The target is a bacterial PpiC-type peptidyl-prolyl cis-trans isomerase, or possibly one domain of it. The site spans strands, neighbouring loops and a few helical residues, and mixes charged side chains with hydrophobic patches and exposed backbone.

Target sequence: MSLGTEEYRIGEIFLAATEENKPQVFANAEKIVEQLKQGGSFVAYARQYSEASTAAVGGDLGWIRLAQLPTELATTAASMGPGQLAGPVEIRGGFSILYLIDKREGHHHHHH

The starting design, a 67-residue minibinder with three helices: MEPDFSREDFERYIEDREEMIEEYGKNSDDKELLEAYKKQLEKFREALEKGDEEKFRKLLFDRSGKQ

Predicted complex (target, then binder):
Amino acid sequence: MSLGTEEYRIGEIFLAATEENKPQVFANAEKIVEQLKQGGSFVAYARQYSEASTAAVGGDLGWIRLAQLPTELATTAASMGPGQLAGPVEIRGGFSILYLIDKREGHHHHHH
Amino acid sequence: MEPDFSREDFERYIEDREEMIEEYGKNSDDKELLEAYKKQLEKFREALEKGDEEKFRKLLFDRSGKQ
Repeated sequence: MSLGTEEYRIGEIFLAATEENKPQVFANAEKIVEQLKQGGSFVAYARQYSEASTAAVGGDLGWIRLAQLPTELATTAASMGPGQLAGPVEIRGGFSILYLIDKREGHHHHHH
Repeated sequence: MEPDFSREDFERYIEDREEMIEEYGKNSDDKELLEAYKKQLEKFREALEKGDEEKFRKLLFDRSGKQ
């Protein structure tokens, strides 16, 4: 049995915030989450609103391990199933909205 | 704490991206997104060739671009 080798394919929309504008950015993030729940395209919203380096690729982080994420996002992703949306999640510098595209068991990566 | 990426992890990540791009290209009329995937892949390959782990991580995790 493989230990610590689960991989996750995750979409992220990140909205940057300062302490001054954090309430406004949180409200904006909540609106995006509502629109996504109503059928909005995660890829389109990420390309349009995300401030992360992955915005151009629709927020697609590719296949990663949870240890490769900030702790807050790793904790959130661990509780998600494929096709689920979560957020906004506060992280350093702003808020992230996550979408779990899929998860899989890896092999040959038993060590941490 | 920064993510842990070995060279084998970088190589596998690139292979996964190549497969995703190939599959996406079979069915896609969204040329803009397909080109974005390809451009990002080129940057990943360049970072791997140079052994530039920090650049690789930034391509995935940099969130400072709009602050």

Every structure and binding outcome here comes from computation rather than experiment. Each mutant is made from the working design, the best binder so far. Residues belong to the binder unless marked as the target's.

## Mutant 1

Is predicted binding impaired by D to L at position 4 and R to H at position 63?

No, it is preserved, and the working design stays. Loop residue R63 forms a salt bridge with target E12 and rests against target F14 and I91. H63 keeps all three partners, with a hydrogen bond replacing the bridge, which may be enough. The backbone of L4 gains a hydrogen bond to target Q68.

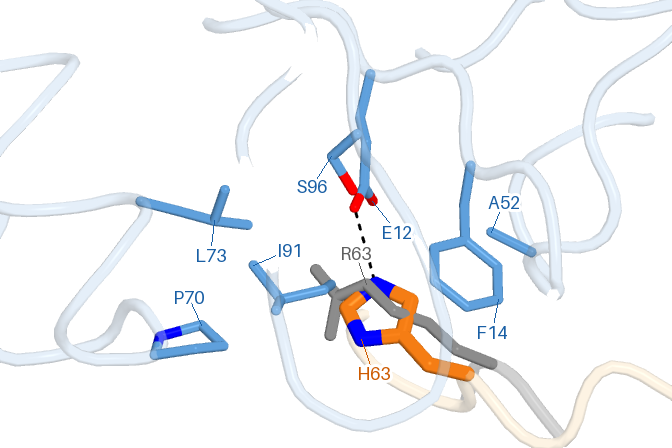
R to H at position 63, with the old side chain gray, the new one orange, and target residues including E12, F14 and I91 blue. In every panel, a dashed line is a polar contact in that particular model; the description keeps to bonds found in a majority of the models.

## Mutant 2

Do F to H at position 5 and R to N at position 63 make the binder stick better?

No, predicted binding is worse. Position 5 loses its contact with target Q68. Short, neutral N63 still touches target F14 but gives up target E12 and I91, and the binder shifts. Either loop mutation could be responsible.

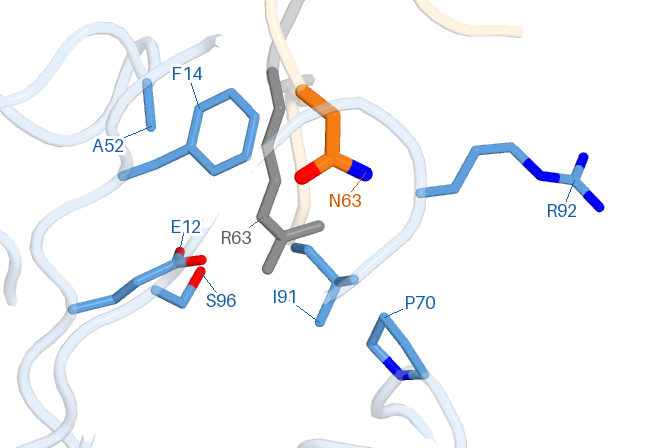
R to N at position 63, near target E12, F14 and I91.

## Mutant 3

Suppose the binder takes K to E at position 58, L to R at position 60 and R to L at position 63. Is that an upgrade?

No, a predicted downgrade. Leucine cannot replace the salt bridge to target E12. The binder also moves, and positions 58, 59 and 62 lose backbone hydrogen bonds to target S53, suggesting that the end of helix 3 is unseated.

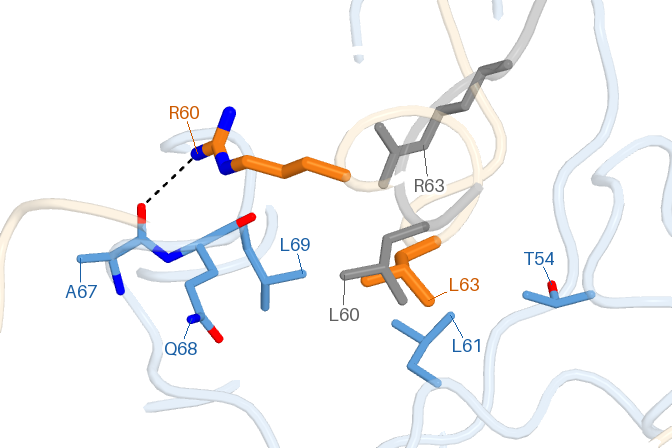
R to L at position 63 and L to R at position 60, near target T54, L61 and Q68, with the old binder overlaid on the new pose.

## Mutant 4

Do R to L at position 12, L to M at position 33 and Y to F at position 37 weaken or strengthen the grip?

They weaken it in the model. M33 keeps the contacts with target R47 and V57, so lost polar links are the likelier cause. L12 trades a salt bridge with target E7 for contact with target H109, and F37, lacking a hydroxyl, cannot hydrogen-bond to target D60.

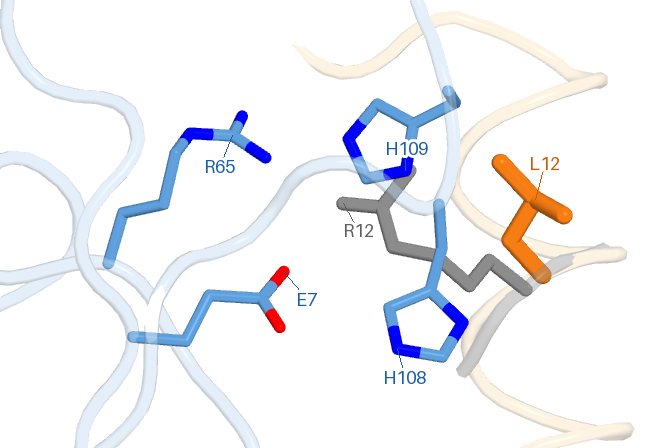
R to L at position 12, near target E7, R65 and H109.

## Mutant 5

Does combining M to L at position 20, L to Q at position 33 and Q to T at position 40 enhance binding?

No, it greatly reduces predicted binding. All three positions keep their partners, and Q33 adds a hydrogen bond to the backbone of target A56, while R17 loses its salt bridge to target D60. A polar group against target V57 may be costly, but the contacts do not explain so large a drop.

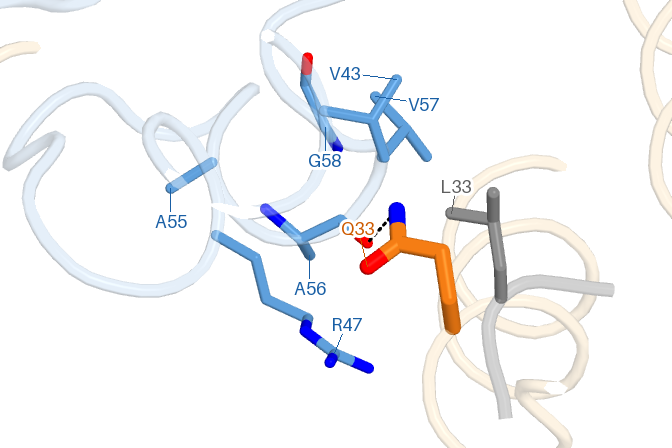
L to Q at position 33, near target R47, A56 and V57.

## Mutant 6

Would F to Y at position 5 with R to L at position 63 be preferred over the working design?

No, the working design is predicted to bind better. Y5 leaves target Q68, and L63 lies against target T54 as the binder shifts. Once again, a residue 63 that fails to engage target E12 accompanies lost backbone bonds to target S53.

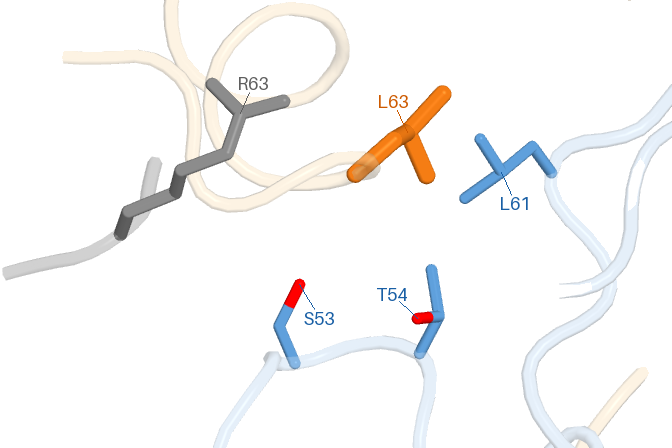
R to L at position 63, near target S53, T54 and L61, with the old binder overlaid on the new pose.

## Mutant 7

Is binding impaired by R to D at position 17 and F to E at position 61?

Yes, severely, in the prediction. The mutant cannot be placed reliably, so its contacts are unknown. Aspartate may repel target D60, which R17 pairs with, and glutamate puts a charge where F61 grazes the hydrophobic target L69.

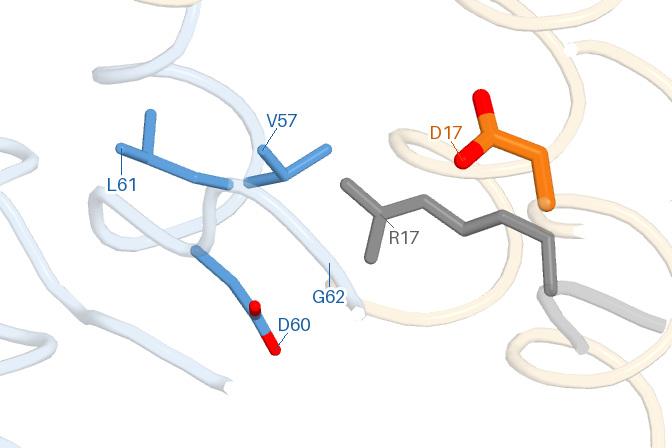
R to D at position 17, near target D60 and L61.

## Mutant 8

Does the binder stick better with A to I at position 36, D to S at position 62 and K to R at position 66?

No, computed binding is worse. The mutated positions keep their contacts, including the bonds from the backbone of residue 62 to target S53. Elsewhere, R17 and Y37 lose their polar links to target D60. Perhaps the bulkier I36, against target A56, nudges its neighbour Y37.

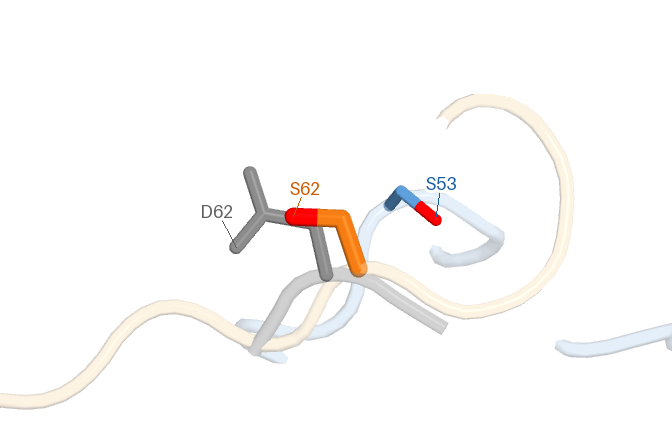
D to S at position 62, beside target S53.

## Mutant 9

Suppose P to A at position 3, D to N at position 4 and M to R at position 20 are swapped in. Is that an upgrade?

No, the prediction is more of a wash, and the starting design remains. A3 still touches target Q68, and N4 only brushes the target. R20 lies against target R9 as methionine does, with no evident net penalty from the like charges.

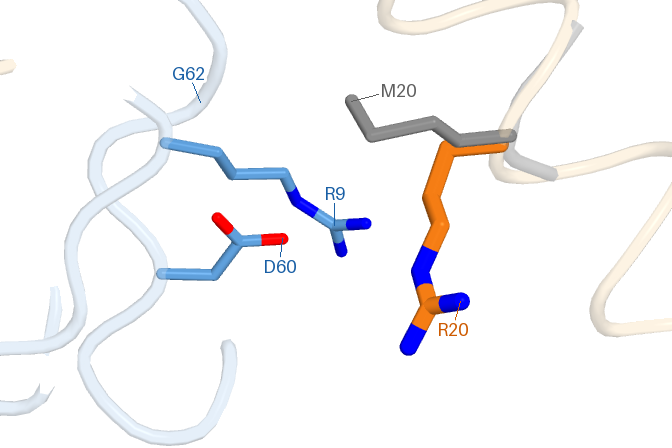
M to R at position 20, near target R9 and D60.

## Mutant 10

Is the grip weakened or strengthened by Y to R at position 13, M to H at position 20 and R to K at position 63?

It is predicted to strengthen, and this becomes the working design. On helix 1, R13 exchanges tyrosine's contacts with target L61, G62 and I64 for a salt bridge to target E7 and a hydrogen bond to the backbone of target W63. H20 adds a hydrogen bond to target R9. K63 keeps arginine's partners and adds target A52. No single mutation can take the credit. R17 moves from target D60 to the backbone of target L61, so its salt bridge appears dispensable.

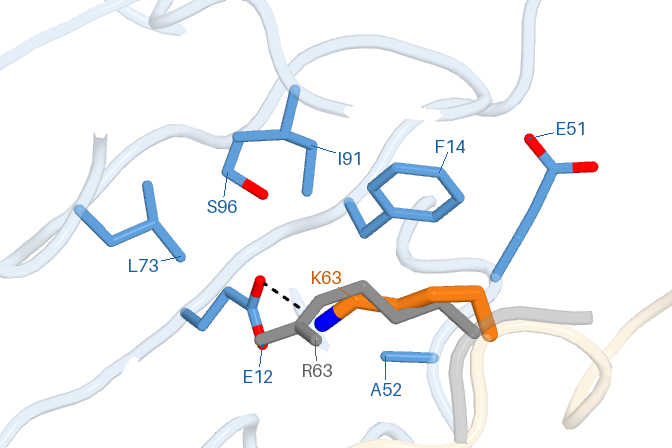
R to K at position 63, near target E12, F14, A52 and I91.

## Mutant 11

Does the mutant with H to F at position 20, L to E at position 60 and F to E at position 61 enhance binding?

No, predicted binding falls sharply, and no trustworthy complex emerges. Phenylalanine cannot make histidine's hydrogen bond to target R9, and two glutamates on helix 3 probably suit the hydrophobic surface around target L61 poorly.

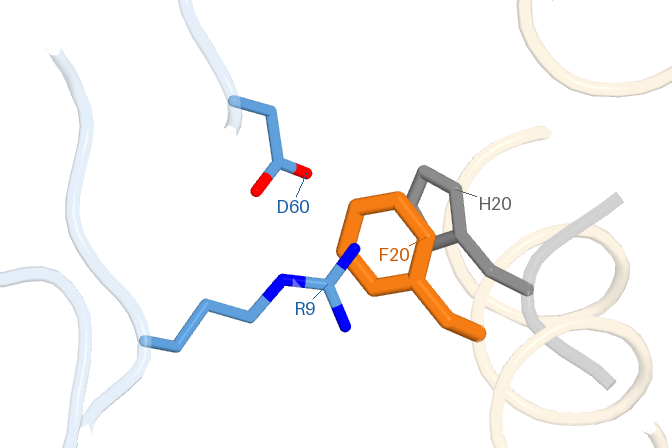
H to F at position 20, near target R9 and D60.

## Mutant 12

Would K to R at position 58 with L to V at position 60 be preferred for engaging the target?

No, the working design is expected to bind better. Both positions keep their partners, target S53 and L61 respectively. Farther away, R13 loses its salt bridge to target E7, while R17 regains one to target D60. The smaller valine may fill its space less well, though the contacts leave the cause unclear.

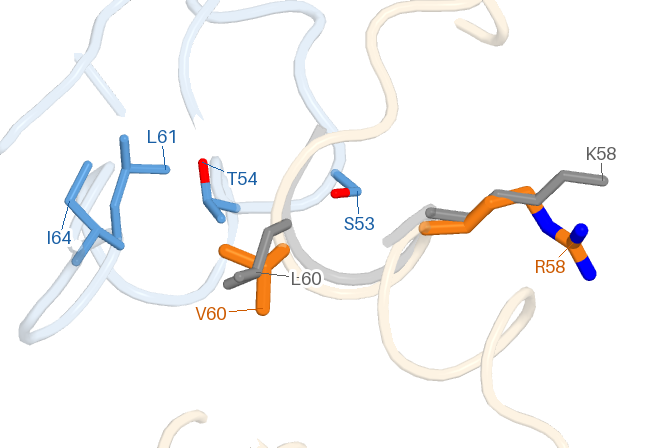
L to V at position 60 and K to R at position 58, near target S53 and L61.

## Mutant 13

Is binding impaired by D to F at position 4 and Y to L at position 24?

Not at all; predicted binding is enhanced, and both mutations are carried forward. Where D4 only skims the target, F4 rests on target Q68 and bonds to it through its own backbone. Y37 gains a hydrogen bond to the backbone of target V57, and F61 settles against target I64. Position 24 makes no lasting contact before or after, although it could act indirectly.

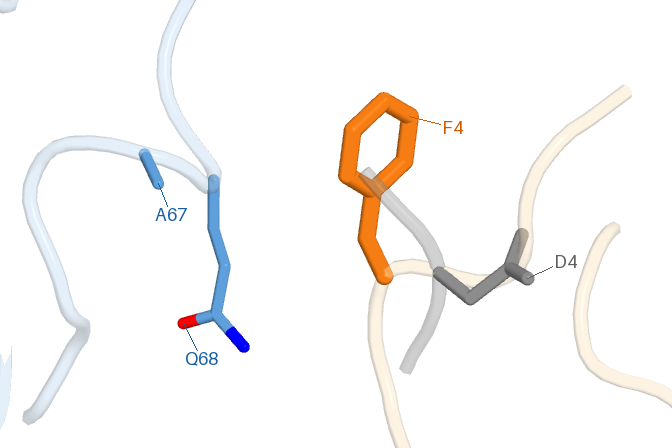
D to F at position 4, near target A67 and Q68.

## Mutant 14

Do G to A at position 25 and K to L at position 58 make the binder stick better?

No, predicted binding stays roughly where it is, and neither is kept. Position 25 stays off the interface, while F61 loses its contact with target I64. Position 58 bonds to target S53 through its backbone, which leucine supplies just as lysine does.

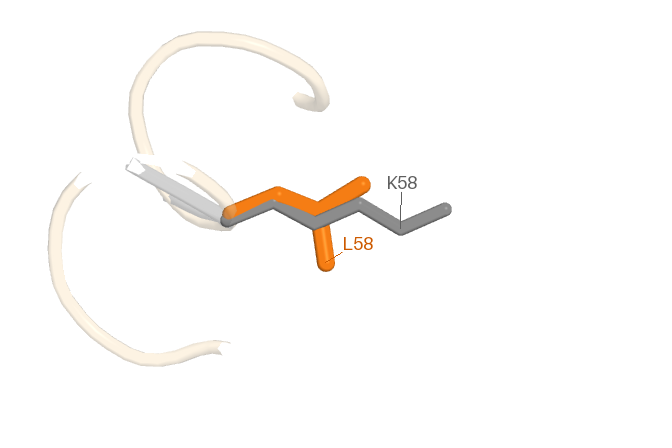
K to L at position 58, with no target residue close enough to draw.

## Mutant 15

Suppose the mutations are D to R at position 16, D to S at position 30 and F to V at position 61. Is that an upgrade?

No, a large predicted downgrade, with the binder's placement uncertain. D16 and D30 normally pair with target R104 and R47, so one charge is reversed and another removed opposite these arginines. Valine may also be too short to reach target I64 and L69.

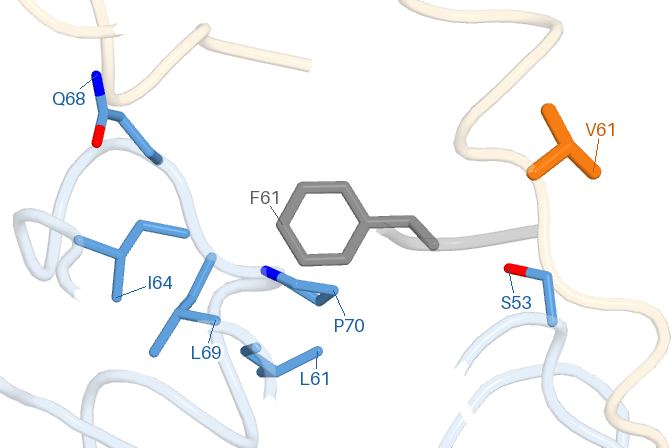
F to V at position 61, near target I64 and L69, with the mutant overlaid on the earlier design's pose.

## Mutant 16

Do R to V at position 17, R to K at position 57 and L to I at position 60 weaken or strengthen the grip?

They strengthen the modelled grip, and all three join the working design. V17 gives up the hydrogen bond to the backbone of target L61, and R13 takes it over, leaving target E7 and lying against target G62. I60 keeps leucine's bulk against target L61, and position 57 stays off the interface. The gain may come from reseating R13, but no mutation is isolated.

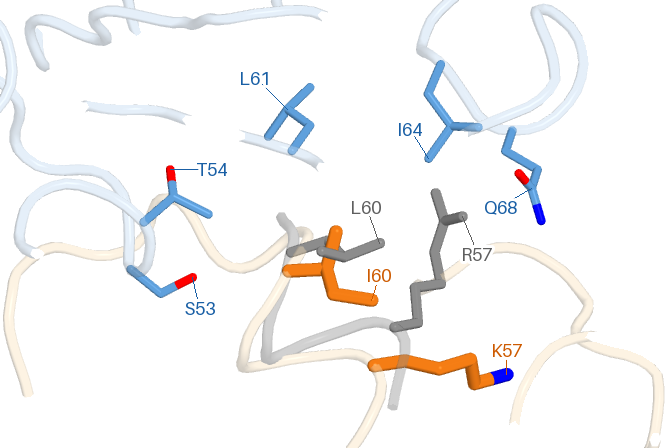
L to I at position 60 and R to K at position 57, near target S53, L61 and I64.

## Mutant 17

Does pairing F to L at position 5 with D to Y at position 9 enhance binding?

No, it reduces computed binding. Y9 replaces a salt bridge to target R65 with a hydrogen bond to target Q68, plausibly a poor exchange. Position 5 loses its faint contact, and hydrogen bonds from F4 to target Q68 and from R13 to target W63 disappear.

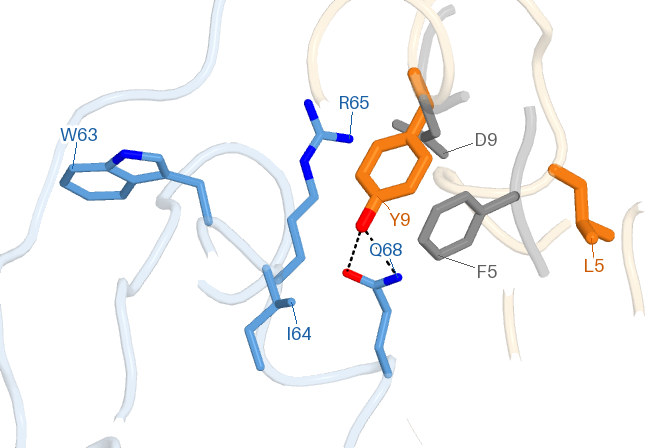
D to Y at position 9 and F to L at position 5, near target R65 and Q68.

## Mutant 18

Would R to K at position 13, D to E at position 16 and F to H at position 61 be preferred over the working design?

No, the working design is predicted to bind far better. E16 keeps the bridge to target R104 but sits near the like-charged target E7. K13, lacking arginine's branched tip, bonds to the backbone of target L61 but no longer to target W63. H61 moves from target I64 to target P70. These changes may add up.

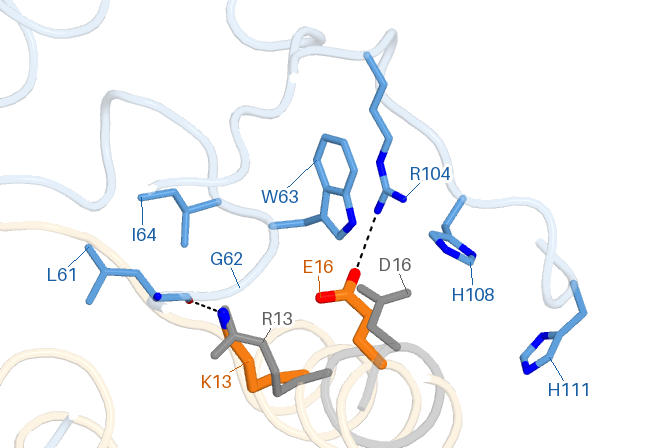
R to K at position 13 and D to E at position 16, near target L61, W63 and R104.

## The final design

Mutant 16 is the best overall, with far better predicted binding than the start and a confidently modelled interface. Its new residues are F4, R13, V17, H20, L24, K57, I60 and K63.

Final sequence: MEPFFSREDFERRIEDVEEHIEELGKNSDDKELLEAYKKQLEKFREALEKGDEEKFKKLIFDKSGKQ

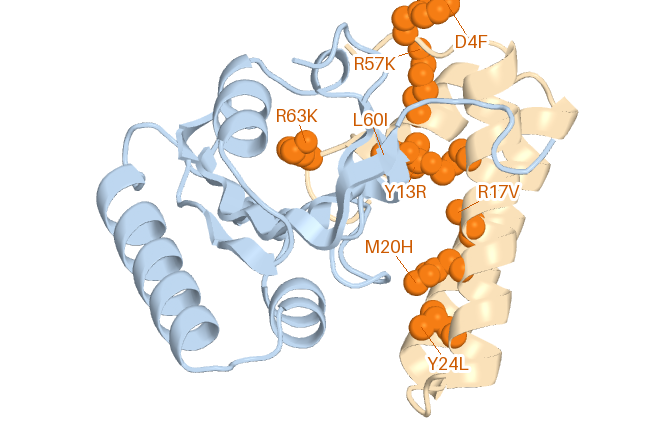
The final complex, with the target pale blue, the binder pale orange, and side chains that differ from the start as orange spheres.

Since mutations always come in groups, preferences at single positions are inferences. The predictions favor acids at positions 9, 16 and 30, facing target R65, R104 and R47, and arginine at 12, facing target E7. They also favor arginine at 13 for bonding to target backbone, histidine at 20 beside target R9, and phenylalanine at 4 near target Q68. On helix 2, they favor a hydrophobic residue 33 against target V57 and tyrosine at 37 for target D60.

Around the end of helix 3, the backbones of residues 58, 59 and 62 hold target S53. The favored side chains here are isoleucine or leucine at 60, phenylalanine at 61, and a residue 63 that bonds to target E12 while covering target F14 and I91, as lysine, arginine and histidine do.

The predictions argue against charges at 60 or 61, leucine or asparagine at 63, and removing the acids that face target arginines. Every mutant replacing F5 is predicted to bind worse, and every one replacing F61 far worse, so even residues with light contacts may be worth keeping.